# Substitutions in a nanobody against a bS18 acetyltransferase

The target was [ribosomal protein bS18]-alanine N-acetyltransferase from Desulfobulbus sp.

Target sequence: MIVRQAQAGDLLAMLAVEREGMSPPWSAGQLESELCHPASRVFIAELDGSCAGYIAFRVSFPEAEMLRLVVSPVQRHKGVGGNLMRSGLHTLADSGLTVCFLEVRQSNEVARALYRRFGFIRIGKRPGYYRDPREEAVVMQCDM

Starting nanobody, numbered sequentially rather than by an antibody scheme: EVQLVESGGGLVQAGGSLRLSCVASGIDISGRNLAWYRQPPGNERDWVATIFRENTFYADSVKGRFTVSRDNAKNTLYLQMNSLEPEDTATYYCWDLRKDIWGQGTLVTVSS

Predicted complex (target, then binder):
């Protein structure tokens, strides 16, 4: 498994994974905008030459926000999410970032457990943050 | 509705000073991660400075010359720019990390 910085040429592969793995998915325009955003840092995981998932951050020194972690459904349980987290956070820490935060659905126990393994702790909540269904977000933060 | 509105740009001689303002509405800027970026003519936006809580951070090209600050009572972010050089000519934007909101920009032109 290889984790590397995403490039503009990865857009279609990332969009395919997005549409398979997220509800609601980002649009092609939203994903393209993120790849071009001056504050964005996007990493792609490759397994056997194919995109297995990606992780997106926005950074503003010394802080990062993890915007998205997407794993292809057919590549789940192969450590893709963990490798994206490890490689992404390590790269951000090497560049001098010291804190990362994220929002996650209260009900998403699998994701929350993964984030706790990387040192994220709950710091707050946002009632009614998510839609379809309406749900509270848990806000988590880690020191890097 | 969240808005950031920059002002204070203009024409200035090399060696001069300007103070930019970014007035926020729809959010409370206290403690938030806010940044200044600049876009030189024909180039991409480059990071200039960030304020987060009590701490400030600067790009190497502006260290010692620029100072970012905020006034929580006025909900306003500032960029004090001293010892301006022609290379500082750019449109300056403020940006909020959490909302991913940019202002419209304010043009700074530094003449030699």
């Amino acid at each position: 498994m290889i984790v590397r910085q995403a490039q503009a040429g990865d857009l279609l592969a990332m969009l395919a994974v997005e549409r398979e793995g997220m509800s609601p998915p980002w649009s092609a325009g939203q994903l393209e905008s993120e790849l071009c955003h001056p504050a964005s840092r996007v990493f792609i995981a490759e397994l056997d030459g194919s995109c297995a998932g990606y992780i997106a951050f926005r950074v503003s020194f010394p802080e990062a926000e993890m915007l998205r972690l997407v794993v292809s459904p057919v590549q789940r349980h192969k450590g893709v999410g963990g490798n994206l987290m490890r490689s992404g956070l390590h790269t951000l820490a090497d560049s001098g970032l010291t804190v990362c935060f994220l929002e996650v659905r209260q009900s998403n126990e699998v994701a929350r457990a993964l984030y706790r393994r990387f040192g994220f702790i709950r710091i707050g909540k946002r009632p009614g943050y998510y839609r379809d269904p309406r749900e509270e977000a848990v806000v988590m933060q880690c020191d890097m | 509705e969240v808005q950031l509105v920059e002002s204070g740009g203009g024409l200035v001689q090399a060696g001069g000073s300007l103070r930019l303002s970014c007035v926020a509405s729809g959010i409370d800027i206290s403690g938030r991660n806010l940044a200044w970026y600049r876009q030189p003519p024909g180039n991409e936006r480059d990071w200039v400075a960030t304020i987060f809580r009590e701490n400030t951070f600067y790009a190497d090209s502006v260290k010692g010359r620029f100072t970012v600050s905020r006034d929580n009572a006025k909900n306003t972010l500032y960029l004090q720019m001293n010892s301006l050089e022609p290379e500082d000519t750019a449109t300056y934007y403020c940006w909020d990390l959490r909302k991913d909101i940019w202002g419209q920009g304010t043009l700074v032109t530094v003449s030699s």

Every structure and binding outcome here was predicted by computation, and none was measured.

## Step 1: E54D/N55D

Binder Glu54 and Asn55, neighbours in CDR2 with no steady hold on the target, both became aspartate. The predicted call was better, and this variant replaced the starting design as the reference, the best design so far.

Neither aspartate made a steady contact either, so the contacts did not explain the gain. Added negative charge or a change in the loop's preferred shape may have helped, but neither substitution could be credited alone.

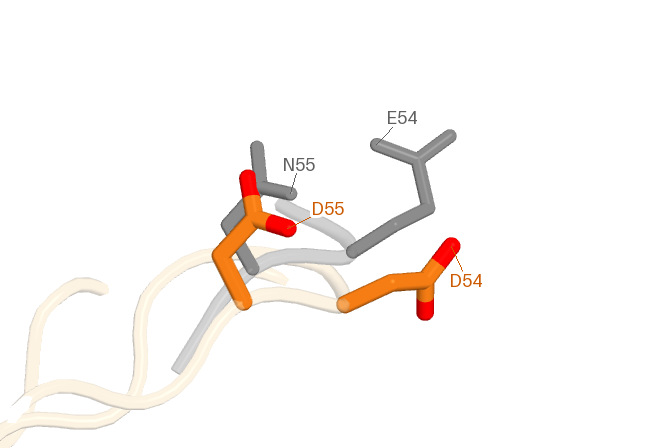
E54D/N55D, with old side chains gray and new ones orange; target residues, blue in close-ups, are too distant to appear here. In every panel, a dashed line is a polar contact in that particular model; the description keeps to bonds found in a majority of the models.

## Step 2: F57Y

Binder Phe57 in CDR2, which rested against Phe61 and Pro62 in a target loop, became tyrosine. Predicted affinity improved greatly, and the substitution was carried forward.

Tyr57 touched the same residues. Elsewhere, binder Asn33 stopped packing against target Glu63, and binder Asp100 against target His37, although both pairs stayed hydrogen-bonded. Tyrosine keeps the aromatic ring and adds a hydroxyl, which might suit a partly exposed site, but no new contact accounted for so large a gain.

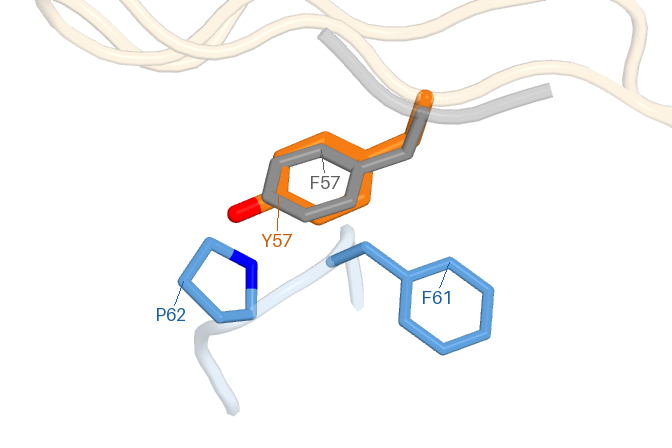
F57Y beside target Phe61 and Pro62.

## Step 3: R98I

Binder Arg98 in CDR3 became isoleucine. The arginine had formed a salt bridge with target Glu63 and leaned on target Phe101, while sitting near the like charge of target Arg126. The variant was predicted to bind far more loosely than the reference and was dropped.

The complex could no longer be modelled with confidence. Isoleucine is short, branched and uncharged, so the salt bridge and arginine's reach were probably worth more than any relief from repulsion.

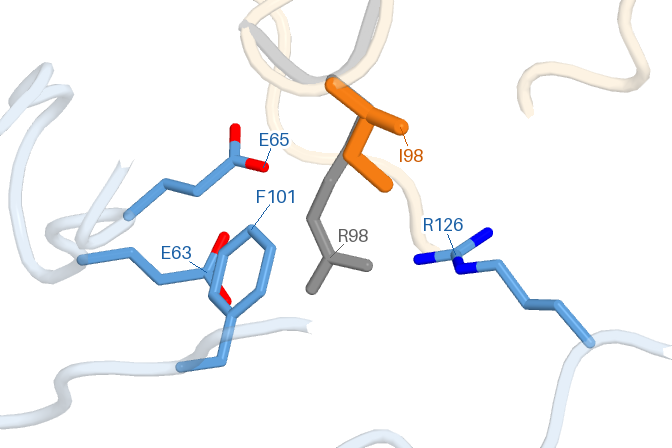
R98I with target Glu63, Glu65, Phe101 and Arg126.

## Step 4: D100S

Serine replaced binder Asp100 in CDR3, which had hydrogen-bonded to target His37 and lain against target Arg58 in a salt bridge. Versus the reference, D100S was expected to be much the weaker binder, so aspartate stayed.

No reliable binding arrangement emerged. Serine can form hydrogen bonds but has no charge to pair with an arginine, which plausibly contributed to the loss.

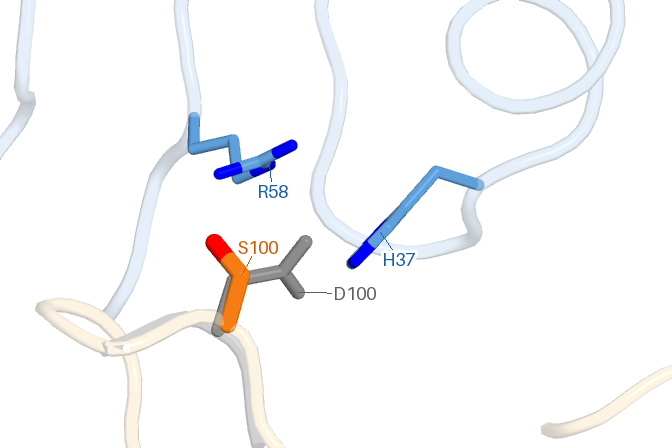
D100S laid onto the earlier design's pose, with target His37 and Arg58.

## Step 5: L97F

Binder Leu97 in CDR3 became phenylalanine. The leucine had lain across Arg58, Ser60, Glu63 and Phe101 on the target's strands. With the reference as the baseline, L97F raised predicted affinity, and the variant became the new reference.

Phe97 kept those partners and also reached target Val59 and Ala64. The larger, flatter side chain probably covered the strands more fully. Even charged and polar residues offer carbon atoms and backbone for a ring to rest on.

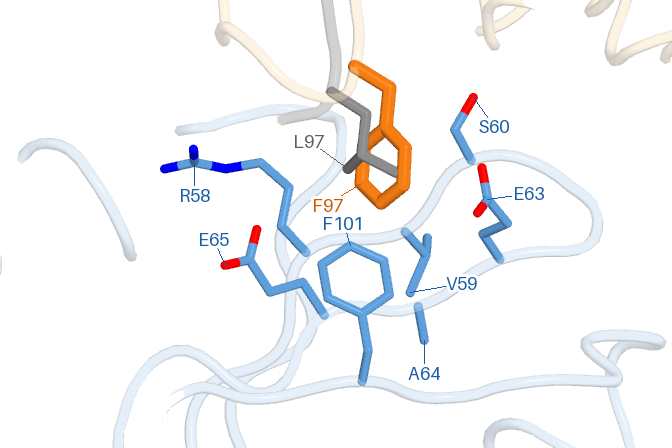
L97F among target Arg58, Val59, Ser60, Glu63, Ala64 and Phe101.

## Step 6: F52Y

Binder Phe52 in CDR2, which sat against target Pro62 and Glu63, became tyrosine. The computed call was no real difference, and the reference kept phenylalanine.

Tyr52 met the same target residues. The ring apparently did the useful work, and the added hydroxyl was merely tolerated. The same chemical change had a large effect at binder position 57, so its value depended on the site.

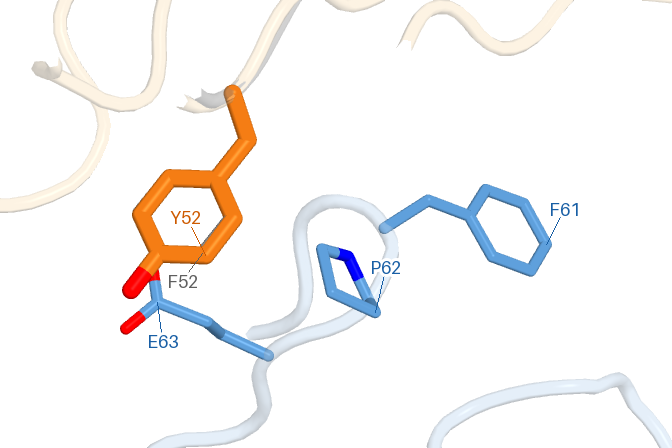
F52Y next to target Phe61, Pro62 and Glu63.

## Step 7: N33Q/F52Q

Binder Asn33 and Phe52 both became glutamine. Asn33, in CDR1, had nestled against target Ser60 and hydrogen-bonded to the backbone of target Ser60 and Phe61 and the side chains of target Ser60 and Glu63. Phe52 had covered target Pro62 and Glu63. Modelled affinity worsened sharply, and the pair was discarded.

The binder's placement became uncertain. Hydrogen bonds are sensitive to distance and angle, so an extra methylene at position 33 could have misaligned the network, while position 52 lost its ring. Either change, or both, could have been responsible.

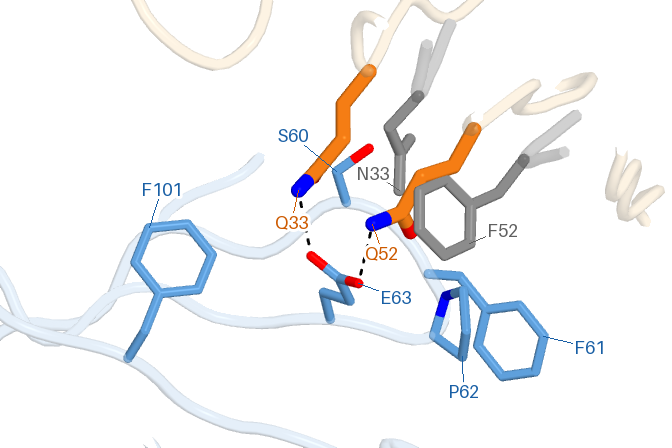
N33Q/F52Q with target Ser60, Phe61, Pro62, Glu63 and Phe101.

## Step 8: D100T

Binder Asp100, the partner of target His37 and Arg58, became threonine. The prediction was for much looser binding than the reference, which stood unchanged.

There was no trustworthy model of the new contacts. Threonine, like serine, offers a neutral hydroxyl, and its extra methyl group apparently could not make up for the missing carboxylate.

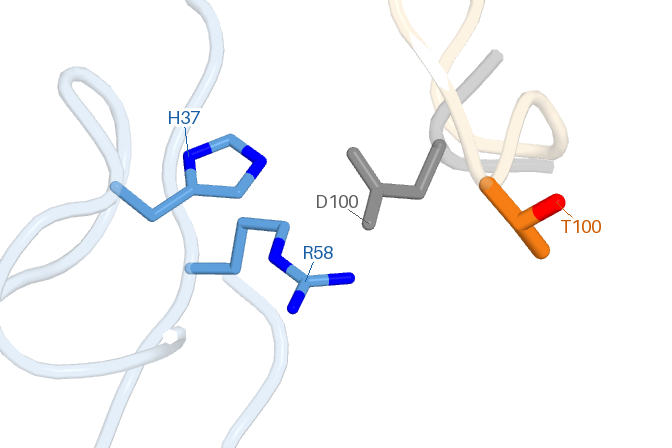
D100T laid onto the earlier design's pose, beside target His37 and Arg58.

## Step 9: Y57P

Proline replaced binder Tyr57, whose ring had spanned target Phe61 and Pro62. Against the reference, Y57P was predicted to be by far the weaker binder and was not kept.

Pro57 still touched target Phe61 but no longer reached Pro62. Reduced coverage of that loop was a likely cause. Proline also restricts the backbone and removes an amide hydrogen, which may have added to the cost.

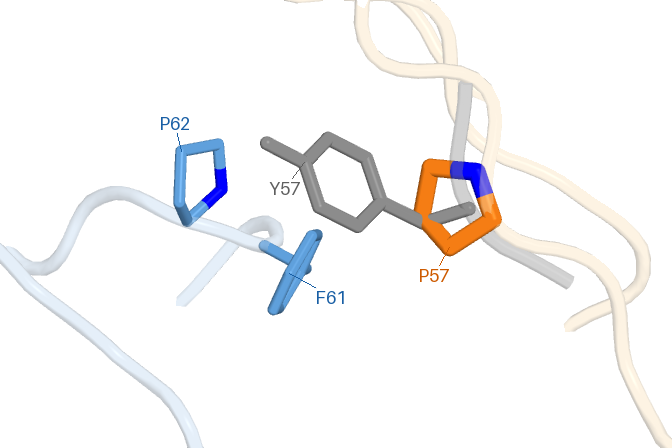
Y57P with target Phe61 and Pro62.

## Step 10: F52N

Binder Phe52, in contact with target Pro62 and Glu63, became asparagine. Relative to the reference, F52N lowered computed affinity greatly, so phenylalanine remained.

Asn52 still touched target Pro62 and gained a hydrogen bond to target Glu63, but binder Arg98 lost its salt bridge to that same glutamate. The new bond was probably a poor exchange for the ring's packing and the charge pair. A substitution has to be judged by its neighbours' contacts as well as its own.

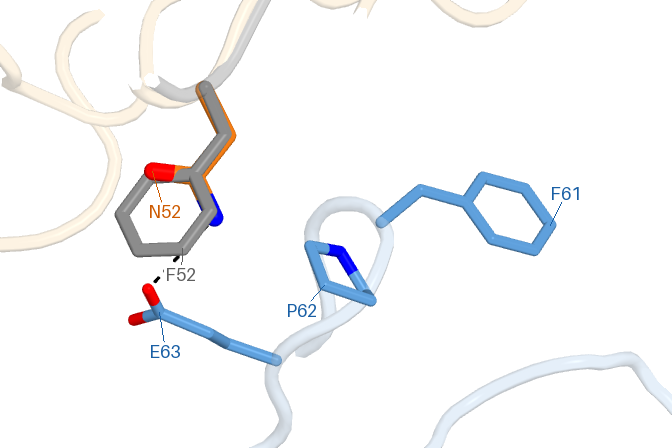
F52N near target Phe61, Pro62 and Glu63.

## Step 11: Y57T

Binder Tyr57, lying on target Phe61 and Pro62, became threonine. The predicted call was far worse, and the reference was retained.

Thr57 reached only target Phe61, and binder framework residue Trp47 lost its own contact with that ring. Binder Phe97 picked up target Glu65, without offsetting the loss. Because threonine lacks proline's backbone constraint, the simplest reading of both results was that position 57 needed a large ring to cover the target loop.

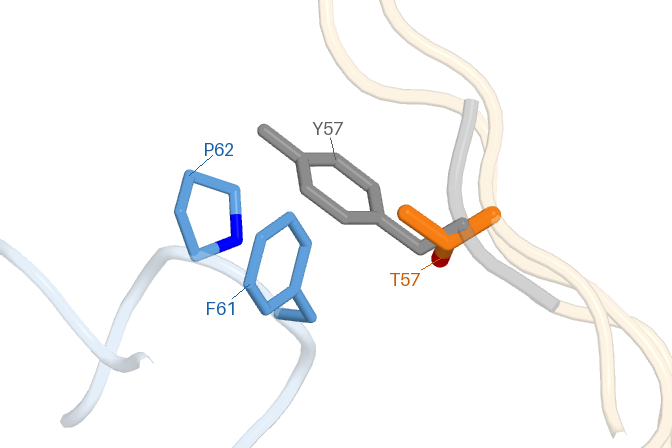
Y57T alongside target Phe61 and Pro62.

## Step 12: F52N/F97K

Binder Phe52 became asparagine and binder Phe97 became lysine. The former had touched target Pro62 and Glu63, and the latter target Arg58, Val59, Ser60, Glu63, Ala64 and Phe101. Expected affinity fell steeply, and neither substitution was adopted.

The prediction gave no dependable complex. Lysine might have packed poorly and brought positive charge too near target Arg58. However, F52N had already been very damaging alone, so the cost of F97K could not be isolated.

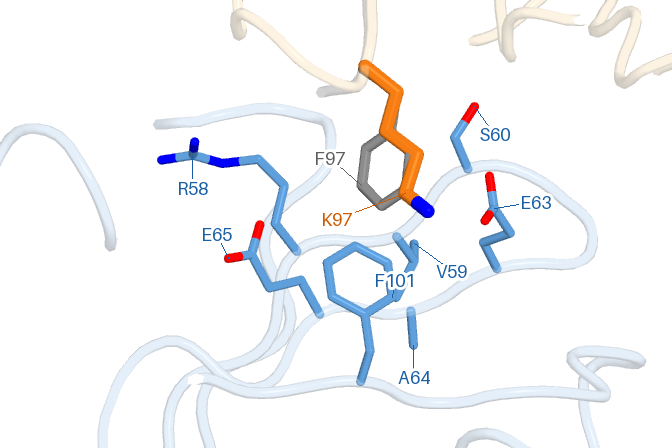
F97K, with the variant laid onto the earlier design's pose, among target Arg58, Ser60, Glu63 and Phe101.

## Step 13: D100E

Glutamate replaced binder Asp100, which had joined target His37 by a hydrogen bond and target Arg58 by a salt bridge. The variant was computed to be a far looser binder than the reference and was set aside.

No convincing binding position was found, even though the charge was preserved. Glutamate is one methylene longer than aspartate. Together with the serine and threonine results, this suggested that the site needed a carboxylate held at a particular distance.

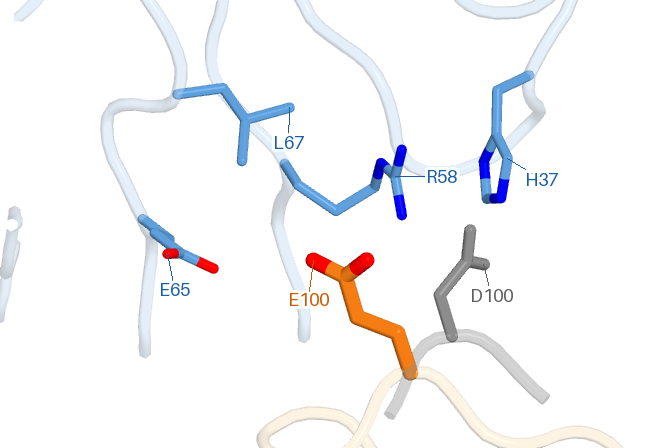
D100E with target His37, Arg58, Glu65 and Leu67.

## Step 14: Y57F/F97P

Binder Tyr57, on target Phe61 and Pro62, returned to phenylalanine, while binder Phe97, spread over the target's strands around Ser60 and Glu63, became proline. Compared with the reference, the variant was predicted to be a much weaker binder and was not carried forward.

Its contacts could not be assigned with confidence. Y57F undid an earlier large gain, and proline removed a broad ring and may have distorted CDR3. Their shares of the loss could not be separated.

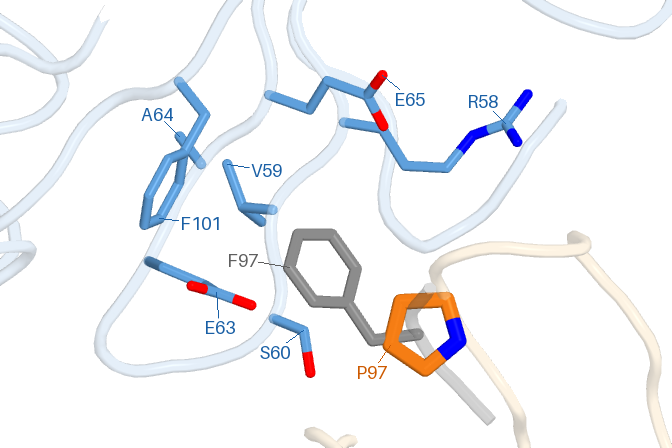
F97P amid target Arg58, Val59, Ser60, Glu63, Ala64 and Phe101.

## Step 15: F52N/Y57A

Binder Phe52 became asparagine and binder Tyr57 became alanine. Between them, the rings had covered target Phe61, Pro62 and Glu63. With the reference as the baseline, the pair lowered predicted affinity by a wide margin and was rejected.

The modelled binder sat differently, with Asn52 hydrogen-bonded to the backbone of target Gly119 and Ala57 against target Arg116. These contacts more likely reflected a lost grip on the original loop than a useful second site.

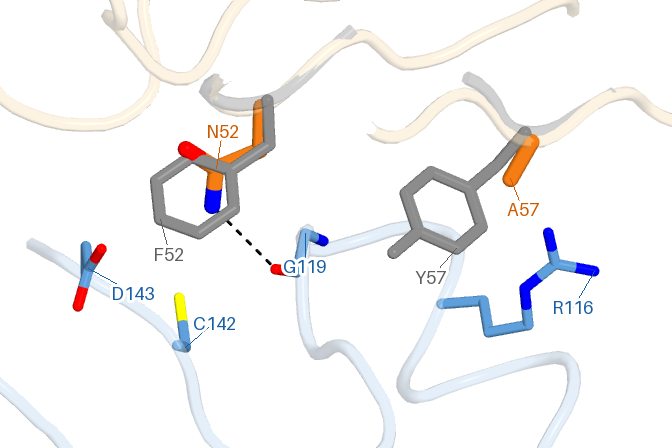
F52N/Y57A, with the old binder laid onto the new pose, near target Arg116, Gly119, Cys142 and Asp143.

## The resulting design

The best design overall carried E54D/N55D/F57Y/L97F. It was predicted to bind far better than the starting nanobody, and its interface was modelled with confidence.

Final sequence: EVQLVESGGGLVQAGGSLRLSCVASGIDISGRNLAWYRQPPGNERDWVATIFRDDTYYADSVKGRFTVSRDNAKNTLYLQMNSLEPEDTATYYCWDFRKDIWGQGTLVTVSS

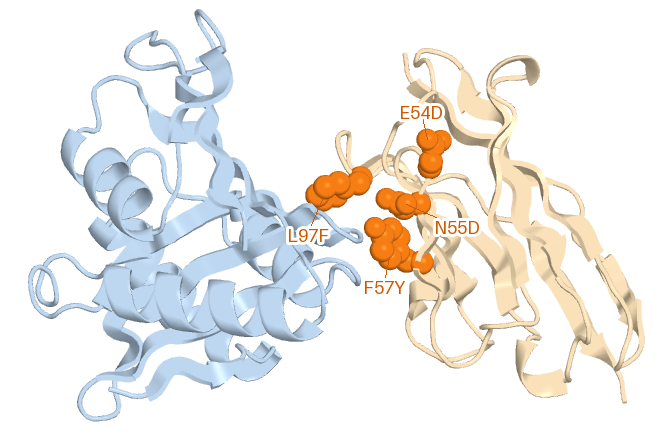
The whole final complex, with the target pale blue, the binder pale orange and side chains that differ from the start as orange spheres.

## What this target wants from a binder

The predictions favored aromatic rings around the target's Phe61–Pro62 loop: tyrosine at binder position 57, and phenylalanine or tyrosine at 52. Over the adjoining strands, they preferred phenylalanine to leucine at binder position 97. Aspartates at binder positions 54 and 55 were favored as a pair, without steady contacts.

They also favored precisely placed polar groups, with binder Arg98 paired to target Glu63 and binder Asp100 to target Arg58 and His37. Binder Asn33 supplied hydrogen bonds around target Ser60, though it was never changed alone. Binder Tyr37, Arg45 and Trp102 rested on target Pro38, binder Trp47 on target Phe61, and binder Trp95 on target His37, Ala39, Arg58 and Ser60, but alternatives there went untested.

The predictions argued against smaller, nonaromatic residues at binder positions 52 and 57, isoleucine at 98, and either neutralizing or lengthening Asp100. Glutamine at 33 and lysine or proline at 97 appeared only in unfavorable pairs, so the case against them was less direct.